A helical minibinder against an IclR family transcriptional regulator

The surface our binder covers is mostly helical, with a patch of leucines and phenylalanines bordered by polar and charged side chains. It belongs to an IclR family transcriptional regulator from Burkholderiales, possibly just one domain of that protein. Nobody has measured binding here: every structure and outcome comes from a computational prediction.

Here is the target: MAAEKTPSLPSHTKKTCELFRLLAGYDHVGLAPGEIAKALGVGAPWVSVNLPLLAELDFVERIPDTPRWRLGVTFIRIANTAFSANADAQGALQQRMRNMSTSF

And here is the 92-residue binder we start from: MSEEDLMEKKLIFPFLEYFIEEFEQLRKELGSMSIEELRRVKRILKAALILMKEFVKAYPDPKLIEKYREFYKSYRELSREVRKALKEKEAS

Predicted structure:
């Protein structure tokens, strides 16, 4: 069957996940809204609507006294929680990281 | 499955767990919150629902769907309590 609604899924959700990966690479410096829009291949309205929404969750944050954005404290906390809560999964995580490394 | 897809799936479950725990903590604190703090919780609820709903739709997996239902129940409970608390404070 046609996956017309699937394209809408990759557009918005994928762009949000791409945003997280993008900002992880610029965590100290951050990125300006125009740089984000260009890197994600989205229009300025996408950035102006979605970054404040994510900021309400503290998944992203604006660097003080600049127009630049970086990952927020909550994103880091979630990552730490996932590692701490899955101590028994440490071996499984290591195996998955080896598989990802092989795929690279 | 791409490395990006694998990474995205690995984060969704922890996001759902984070919100379930955060909503429970917020429920414990509602009685001491100002009107402004309650309005912020309402915005958090809206943003969390939008994001988690889209993530689970993008990566439909039985474990994620089951966890999303738990998240949604927690969302509904906190949302109801926030609205009640706002009504009470705005009426006084």
């Amino acid at each position: 069957m046609a996956a017309e609604k699937t394209p809408s899924l990759p557009s918005h959700t994928k762009k949000t996940c791409e945003l997280f990966r993008l900002l992880a690479g610029y965590d100290h410096v951050g990125l300006a809204p125009g740089e984000i829009a260009k890197a994600l291949g989205v229009g300025a309205p996408w950035v102006s609507v979605n970054l404040p929404l994510l900021a309400e969750l503290d998944f992203v944050e604006r660097i003080p006294d600049t127009p630049r954005w970086r990952l927020g404290v909550t994103f880091i906390r979630i990552a730490n929680t996932a590692f701490s809560a899955n101590a028994d999964a440490q071996g499984a995580l290591q195996q998955r990281m080896r598989n990802m490394s092989t795929s690279f | 499955m791409s490395e990006e897809d694998l990474m995205e799936k690995k984060l969704i479950f922890p996001f759902l767990e984070y919100f379930i725990e955060e909503f429970e903590q917020l429920r414990k604190e509602l009685g001491s919150m100002s009107i402004e703090e309650l309005r912020r919780v309402k915005r958090i609820l809206k943003a969390a629902l939008i994001l988690m709903k889209e993530f689970v739709k993008a990566y439909p997996d039985p474990k994620l769907i089951e966890k999303y239902r738990e998240f949604y129940k927690s969302y509904r409970e906190l949302s109801r309590e926030v609205r009640k608390a706002l009504k009470e404070k705005e009426a006084s």

Two binder helices make the contacts. The first lays Phe15, Tyr18 and Phe19 on the target's hydrophobic patch, while its Asp5 and Glu8 pair with target Lys14 and Arg21. The second rests Ala47, Ile50 and Leu51 on the target's leucines, and reaches target His12 and Thr13 with Glu54 and Phe55.

Introduce glutamine in place of the binder's Glu54, and what you get is a large improvement in predicted binding. The glutamate simply rests against target His12. The glutamine adds a hydrogen bond to it and a backbone hydrogen bond with target Thr13, although binder Phe55 loses touch with target Thr16. The two side chains are similar in size, so this spot may prefer an uncharged one. This becomes the best design so far.

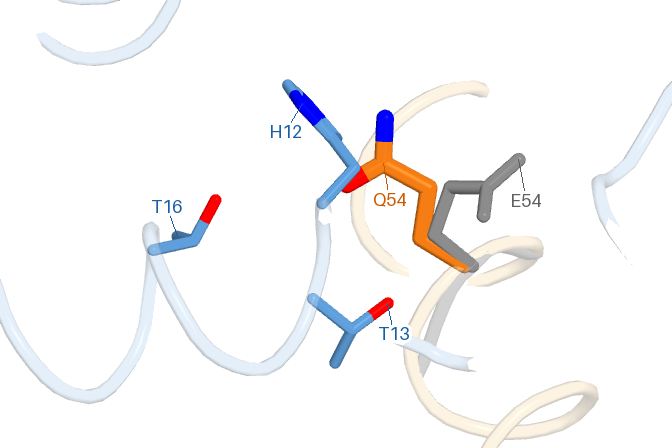
Glutamine in place of Glu54 near target His12, Thr13 and Thr16, with the old side chain gray, the new one orange and target residues blue. Dashes in these pictures mark polar contacts in a single prediction; some don't hold up in repeat predictions, and the text doesn't count them.

With tryptophan in place of binder Leu26, the modeled interaction is undermined. Neither side chain holds a steady contact with the target, and elsewhere binder Tyr59 actually gains one with target Leu9. The contacts don't explain the loss, though the bulky ring might disturb the binder's own packing. We keep leucine.

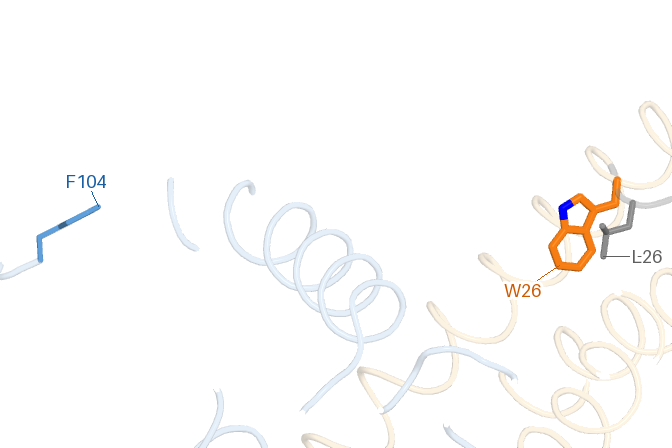
Tryptophan in place of Leu26, with target Phe104.

The modeled complex suggests that arginine in place of binder Gln25, versus the best design so far, tightens binding. This position on the first helix makes no lasting contact with the target before or after, so any benefit is presumably indirect, perhaps through charge or helix stability. Arg25 is carried forward.

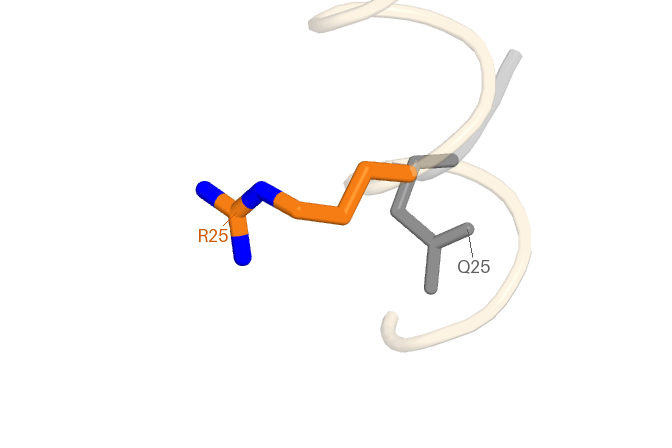
Arginine in place of Gln25, with no target residue near enough to draw.

Introduced together into this binder, leucine in place of Ile44, isoleucine in place of Ala47 and methionine in place of Phe55 are a major setback for predicted binding. The complex can no longer be placed reliably. Beforehand, Ile44 grazes target Glu56 and Leu57, Ala47 sits against target Leu53 and Leu57, and Phe55 lies on target Thr13 and Cys17. A branched isoleucine may not fit where alanine does, but this design cannot separate the mutations. All are dropped.

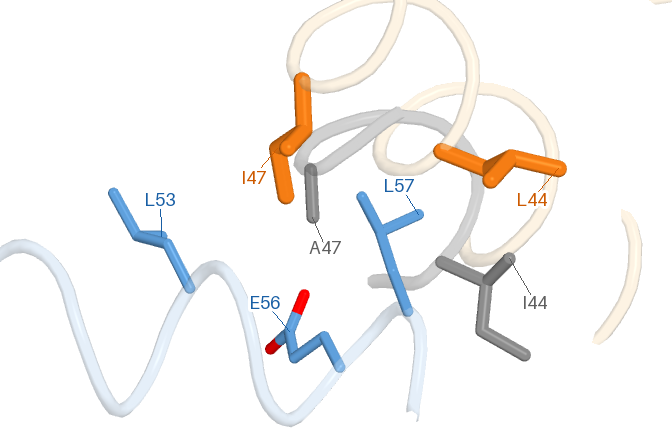
Isoleucine in place of Ala47 and leucine in place of Ile44, with target Leu53, Glu56 and Leu57.

Now note alanine in place of binder Pro14, with tyrosine in place of Met33: the pair improves predicted affinity. Alanine touches target Ala82 just as proline does, and position 33, in a loop, stays clear of the target. Binder Phe15 gains target Phe20, while Phe55 trades target Cys17 for Thr16. Alanine suits a helix and may let Phe15 settle in, though neither mutation is tested alone. We keep both.

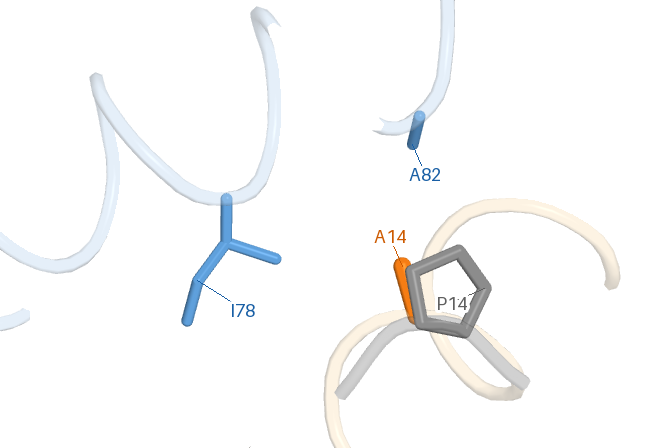
Alanine in place of Pro14, with target Ile78 and Ala82.

Put glutamine in place of binder Phe15, lysine in place of Arg40 and proline in place of Ile50, and you get a steep decline in predicted binding, with no trustworthy arrangement of the two chains. In the best design so far, Phe15 nestles among target Phe20, Phe59, Phe75 and Ile78, Arg40 pairs with target Glu56, and Ile50 covers target Leu53. Losing that aromatic ring and putting proline inside a helix are both plausible causes. We discard the set.

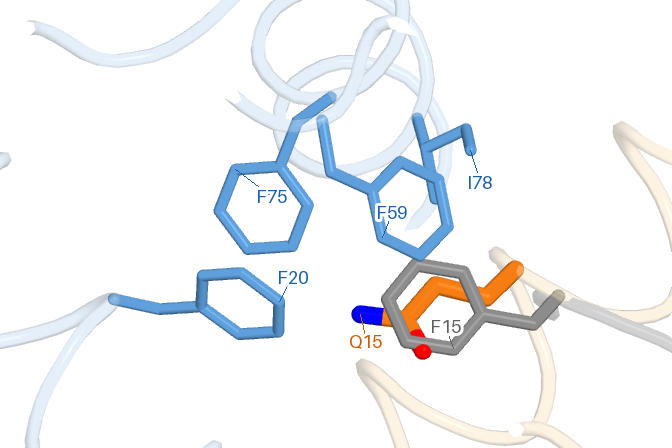
Glutamine in place of Phe15, with target Phe20, Phe59, Phe75 and Ile78.

With aspartate in place of binder Glu8 and glutamine in place of Glu37, the predicted interaction is essentially undisturbed. The shorter acid still touches target Cys17 and still forms the salt bridge to target Arg21, so either length seems to serve. Position 37 has no steady partner on the target in either form. The best design so far stands.

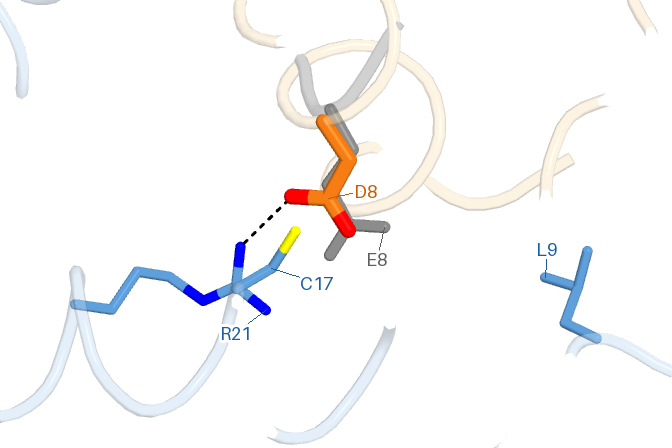
Aspartate in place of Glu8, with target Leu9, Cys17 and Arg21.

The model suggests that aspartate in place of binder Glu8, lysine in place of Arg40 and phenylalanine in place of Gln54 together leave binding about the same. Asp8 holds on to target Arg21. Lys40 keeps the salt bridge to target Glu56 but loses arginine's packing and its hydrogen bond to that residue's backbone. Phe54 gives up the hydrogen bond to target His12, lies against His12 and Leu9, and retains the backbone bond with Thr13. Packing may make up for the lost polar contact. We don't adopt this design.

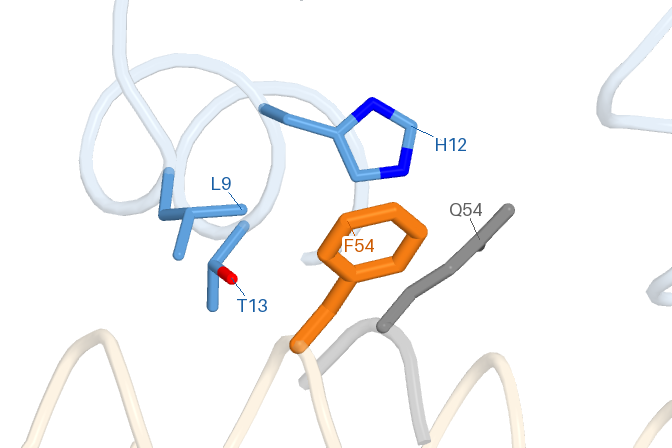
Phenylalanine in place of Gln54, with target Leu9, His12 and Thr13.

Introduced on its own, methionine in place of binder Glu8 is a setback for predicted binding. It still reaches target Cys17, but without a charge it cannot pair with target Arg21. Elsewhere, binder Arg40 loses its salt bridge to target Glu56, and binder Phe15 and Phe55 slip off target Phe20 and Thr16, respectively. Since aspartate is tolerated here, the negative charge is probably what matters. Glu8 stays.

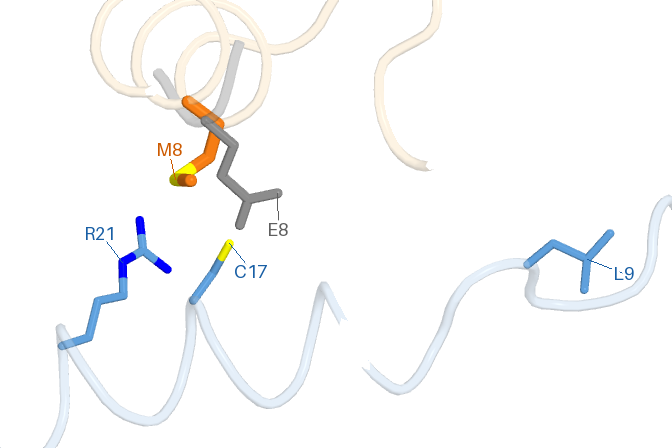
Methionine in place of Glu8, with target Leu9, Cys17 and Arg21.

Consider asparagine in place of binder Arg43, serine in place of Gln54 and threonine in place of Phe55: together they sharply weaken predicted affinity. The model finds no dependable docking. The original residues supply a salt bridge to target Glu56, hydrogen bonds with target His12 and Thr13, and packing on target Thr13 and Thr16. Shortening them all at once may strip too much from the second helix, and we keep none of them.

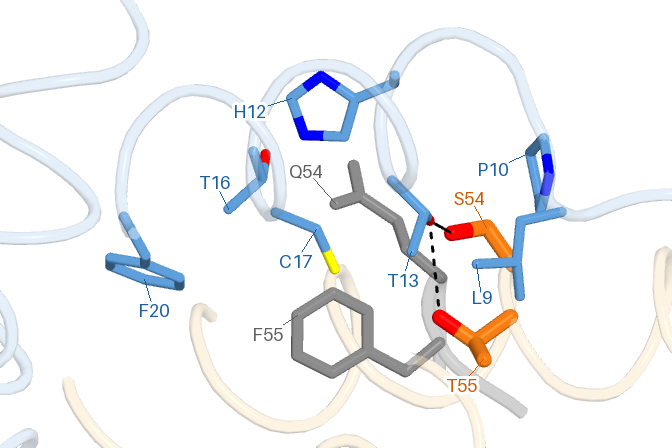
Threonine in place of Phe55 and serine in place of Gln54, with target residues including His12, Thr13 and Thr16.

Introduce glutamine in place of binder Met7 and leucine in place of Phe55, and you get no real shift in predicted binding. Met7 only brushes target Phe83, whereas Gln7 rests on target Gln90. Leu55 keeps target Thr16 but lets go of Thr13, and binder Gln54 swaps its hydrogen bonds with target His12 and Thr13 for one to Thr16. This edge of the interface appears able to rearrange at little cost. The best design so far is unchanged.

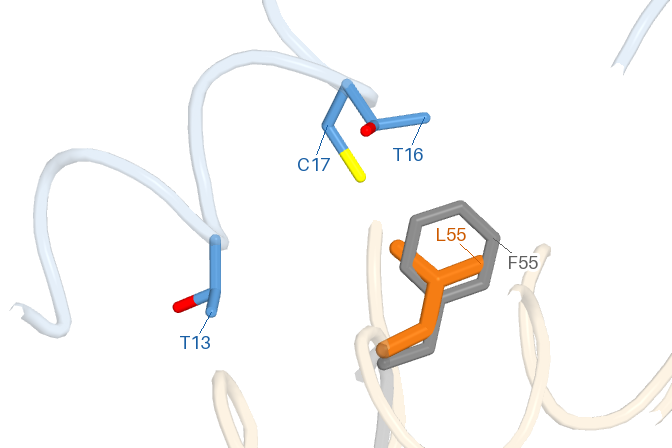
Leucine in place of Phe55, with target Thr13, Thr16 and Cys17.

Due to aspartate in place of binder Glu8, proline in place of Glu21 and lysine in place of Arg40, the modeled interaction is reinforced. Asp8 and Lys40 preserve the salt bridges to target Arg21 and Glu56. Binder Leu51 moves off target Phe59 and onto Leu53 and Leu57. Asp8 and Lys40 have already appeared in designs that brought no gain, which hints at Pro21, but it is never tested alone and has no steady target contact. It might subtly reshape the first helix. All three mutations go forward.

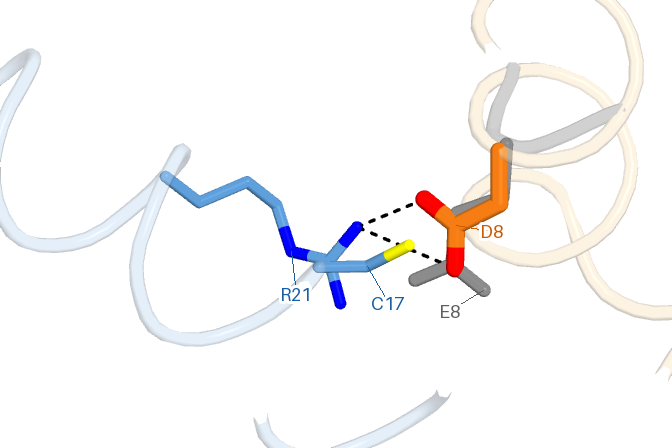
Aspartate in place of Glu8, with target Cys17 and Arg21.

The modeled complex suggests that leucine in place of binder Ile44 does not appreciably change binding. Both side chains merely skim target Glu56 and Leu57, so their branching seems to matter little. Binder Ala47 gains contact with target Glu56, while binder Lys40 loses its salt bridge there and binder Leu11 leaves target Ala79. We stay with isoleucine.

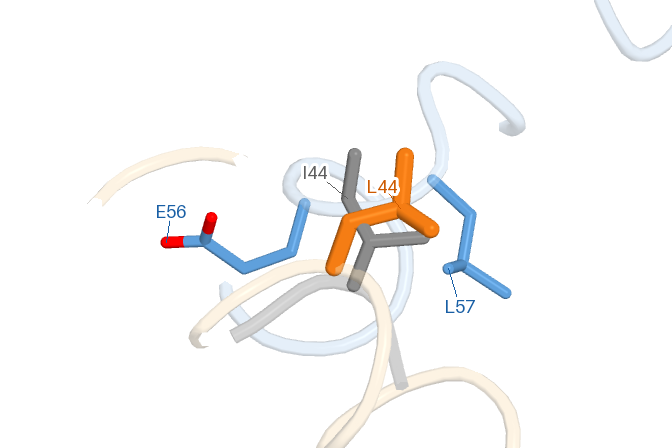
Leucine in place of Ile44, with target Glu56 and Leu57.

Brought into this binder, leucine in place of Glu4 and tyrosine in place of Phe19 are a setback for predicted binding. Leu4 still lies against target Arg21 but forfeits the glutamate's salt bridge. Tyr19 keeps target Phe59 and loses Leu57, perhaps because a hydroxyl sits poorly in such an oily spot. Binder Gln54 also loses its hydrogen bond to target His12. Either mutation could be responsible, and neither is kept.

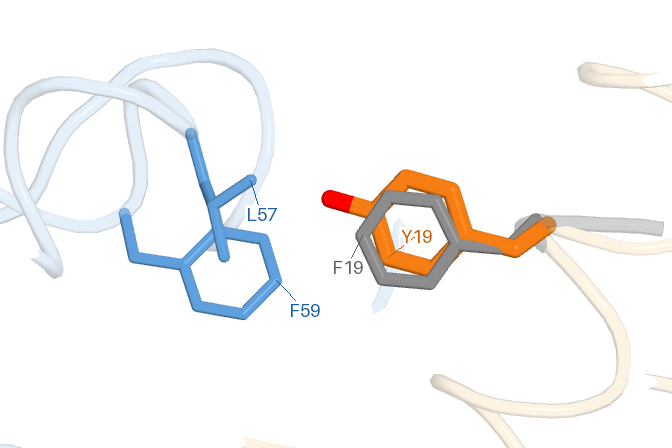
Tyrosine in place of Phe19, with target Leu57 and Phe59.

Take glutamate in place of binder Lys40, with proline in place of Leu51: the pair greatly weakens predicted affinity. No convincing complex emerges. Lys40 had paired with target Glu56, which an acid would be expected to repel. Leu51 had covered target Leu53, Leu54 and Leu57, and proline would shrink that contact and probably kink the helix. We can't apportion the damage, and we drop both.

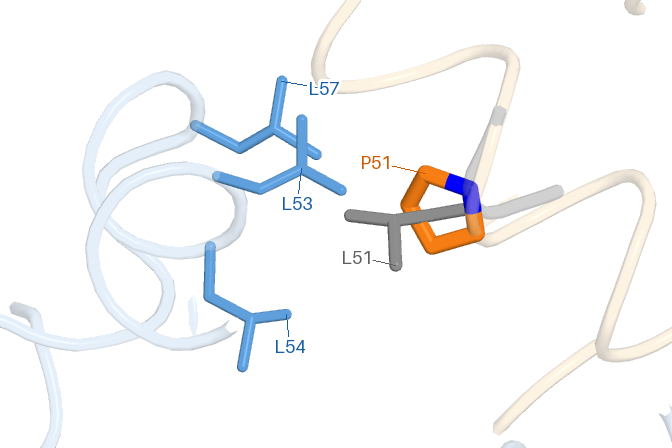
Proline in place of Leu51, laid onto the earlier design's pose, with target Leu53, Leu54 and Leu57.

Introduce glutamate in place of binder Phe55, and predicted binding hardly moves. The glutamate rests on target Thr13 and Thr16 as the ring did, and adds a hydrogen bond to Thr16, as does binder Gln54. Threonines offer both a methyl and a hydroxyl, which may be why such different partners are acceptable. Phe55 remains.

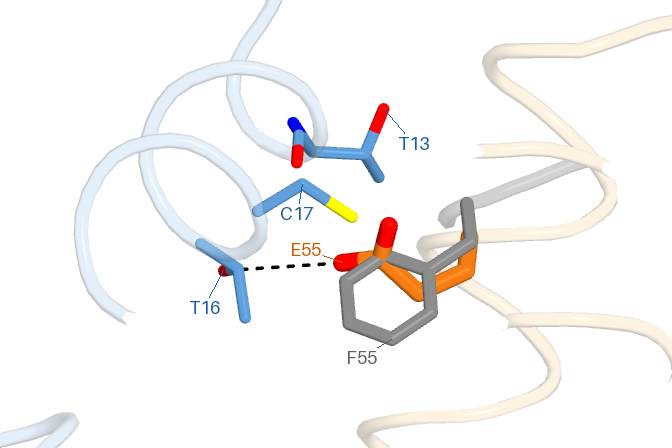
Glutamate in place of Phe55, with target Thr13, Thr16 and Cys17.

With valine in place of binder Phe15, tryptophan in place of Tyr18 and valine in place of Phe19, the predicted interaction is severely undermined. The binder shifts on the target. Val15 retains only target Phe59, losing Phe20, Phe75 and Ile78, and Val19 no longer holds target Leu57 or Phe59. Trp18 keeps the tyrosine's contacts with target Thr74 and Ile78, so the likelier problem is that valines are too short to fill the patch. We leave these mutations behind.

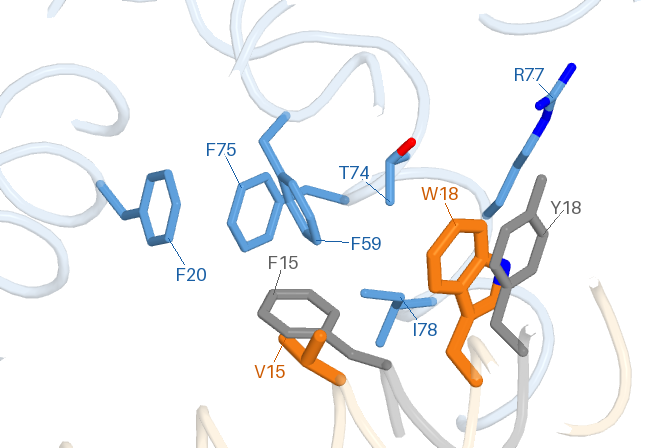
Tryptophan in place of Tyr18 and valine in place of Phe15, with target Phe20, Phe59, Thr74, Phe75, Arg77 and Ile78.

The best design overall therefore carries Asp8, Ala14, Pro21, Arg25, Tyr33, Lys40 and Gln54. It is predicted to bind far better than the starting design, and its interface is modeled with confidence.

Here is its sequence: MSEEDLMDKKLIFAFLEYFIPEFERLRKELGSYSIEELRKVKRILKAALILMKQFVKAYPDPKLIEKYREFYKSYRELSREVRKALKEKEAS

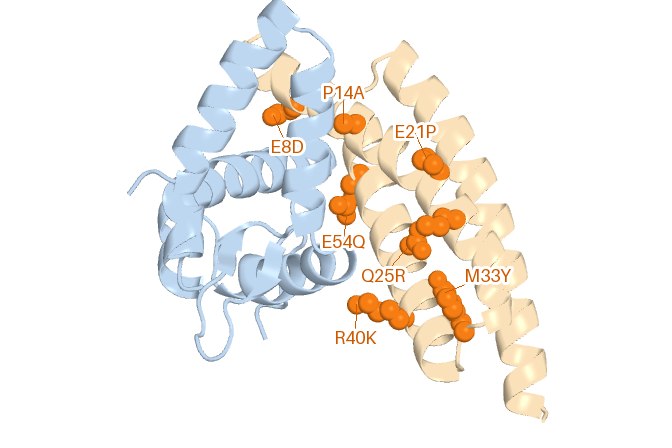
The final complex, with the target pale blue, the binder pale orange and the side chains that differ from the start as orange spheres.

So what does this target want? At the center, the predictions favor large hydrophobic side chains: binder Phe15 and Phe19 on the patch around target Phe59, an aromatic at 18 over target Thr74 and Ile78, and Ile50 and Leu51 on the target's leucines. Beside them, alanine suits binder position 14 and looks the safer choice at 47.

Around the rim, they favor complementary charges, with acids at binder positions 4 and 8 facing target Arg21, and bases at 40 and 43 facing target Glu56. Near target His12, uncharged glutamine at binder position 54 gives the largest predicted gain. Binder positions 44 and 55 are more forgiving, and positions off the interface, such as 25 and 26, can still matter.

The predictions argue against removing the acid at 8, shrinking the central phenylalanines, putting an acid opposite target Glu56, or placing proline at 50 or 51. Apart from the first, those warnings come from combined mutations, so they are less certain for any single position.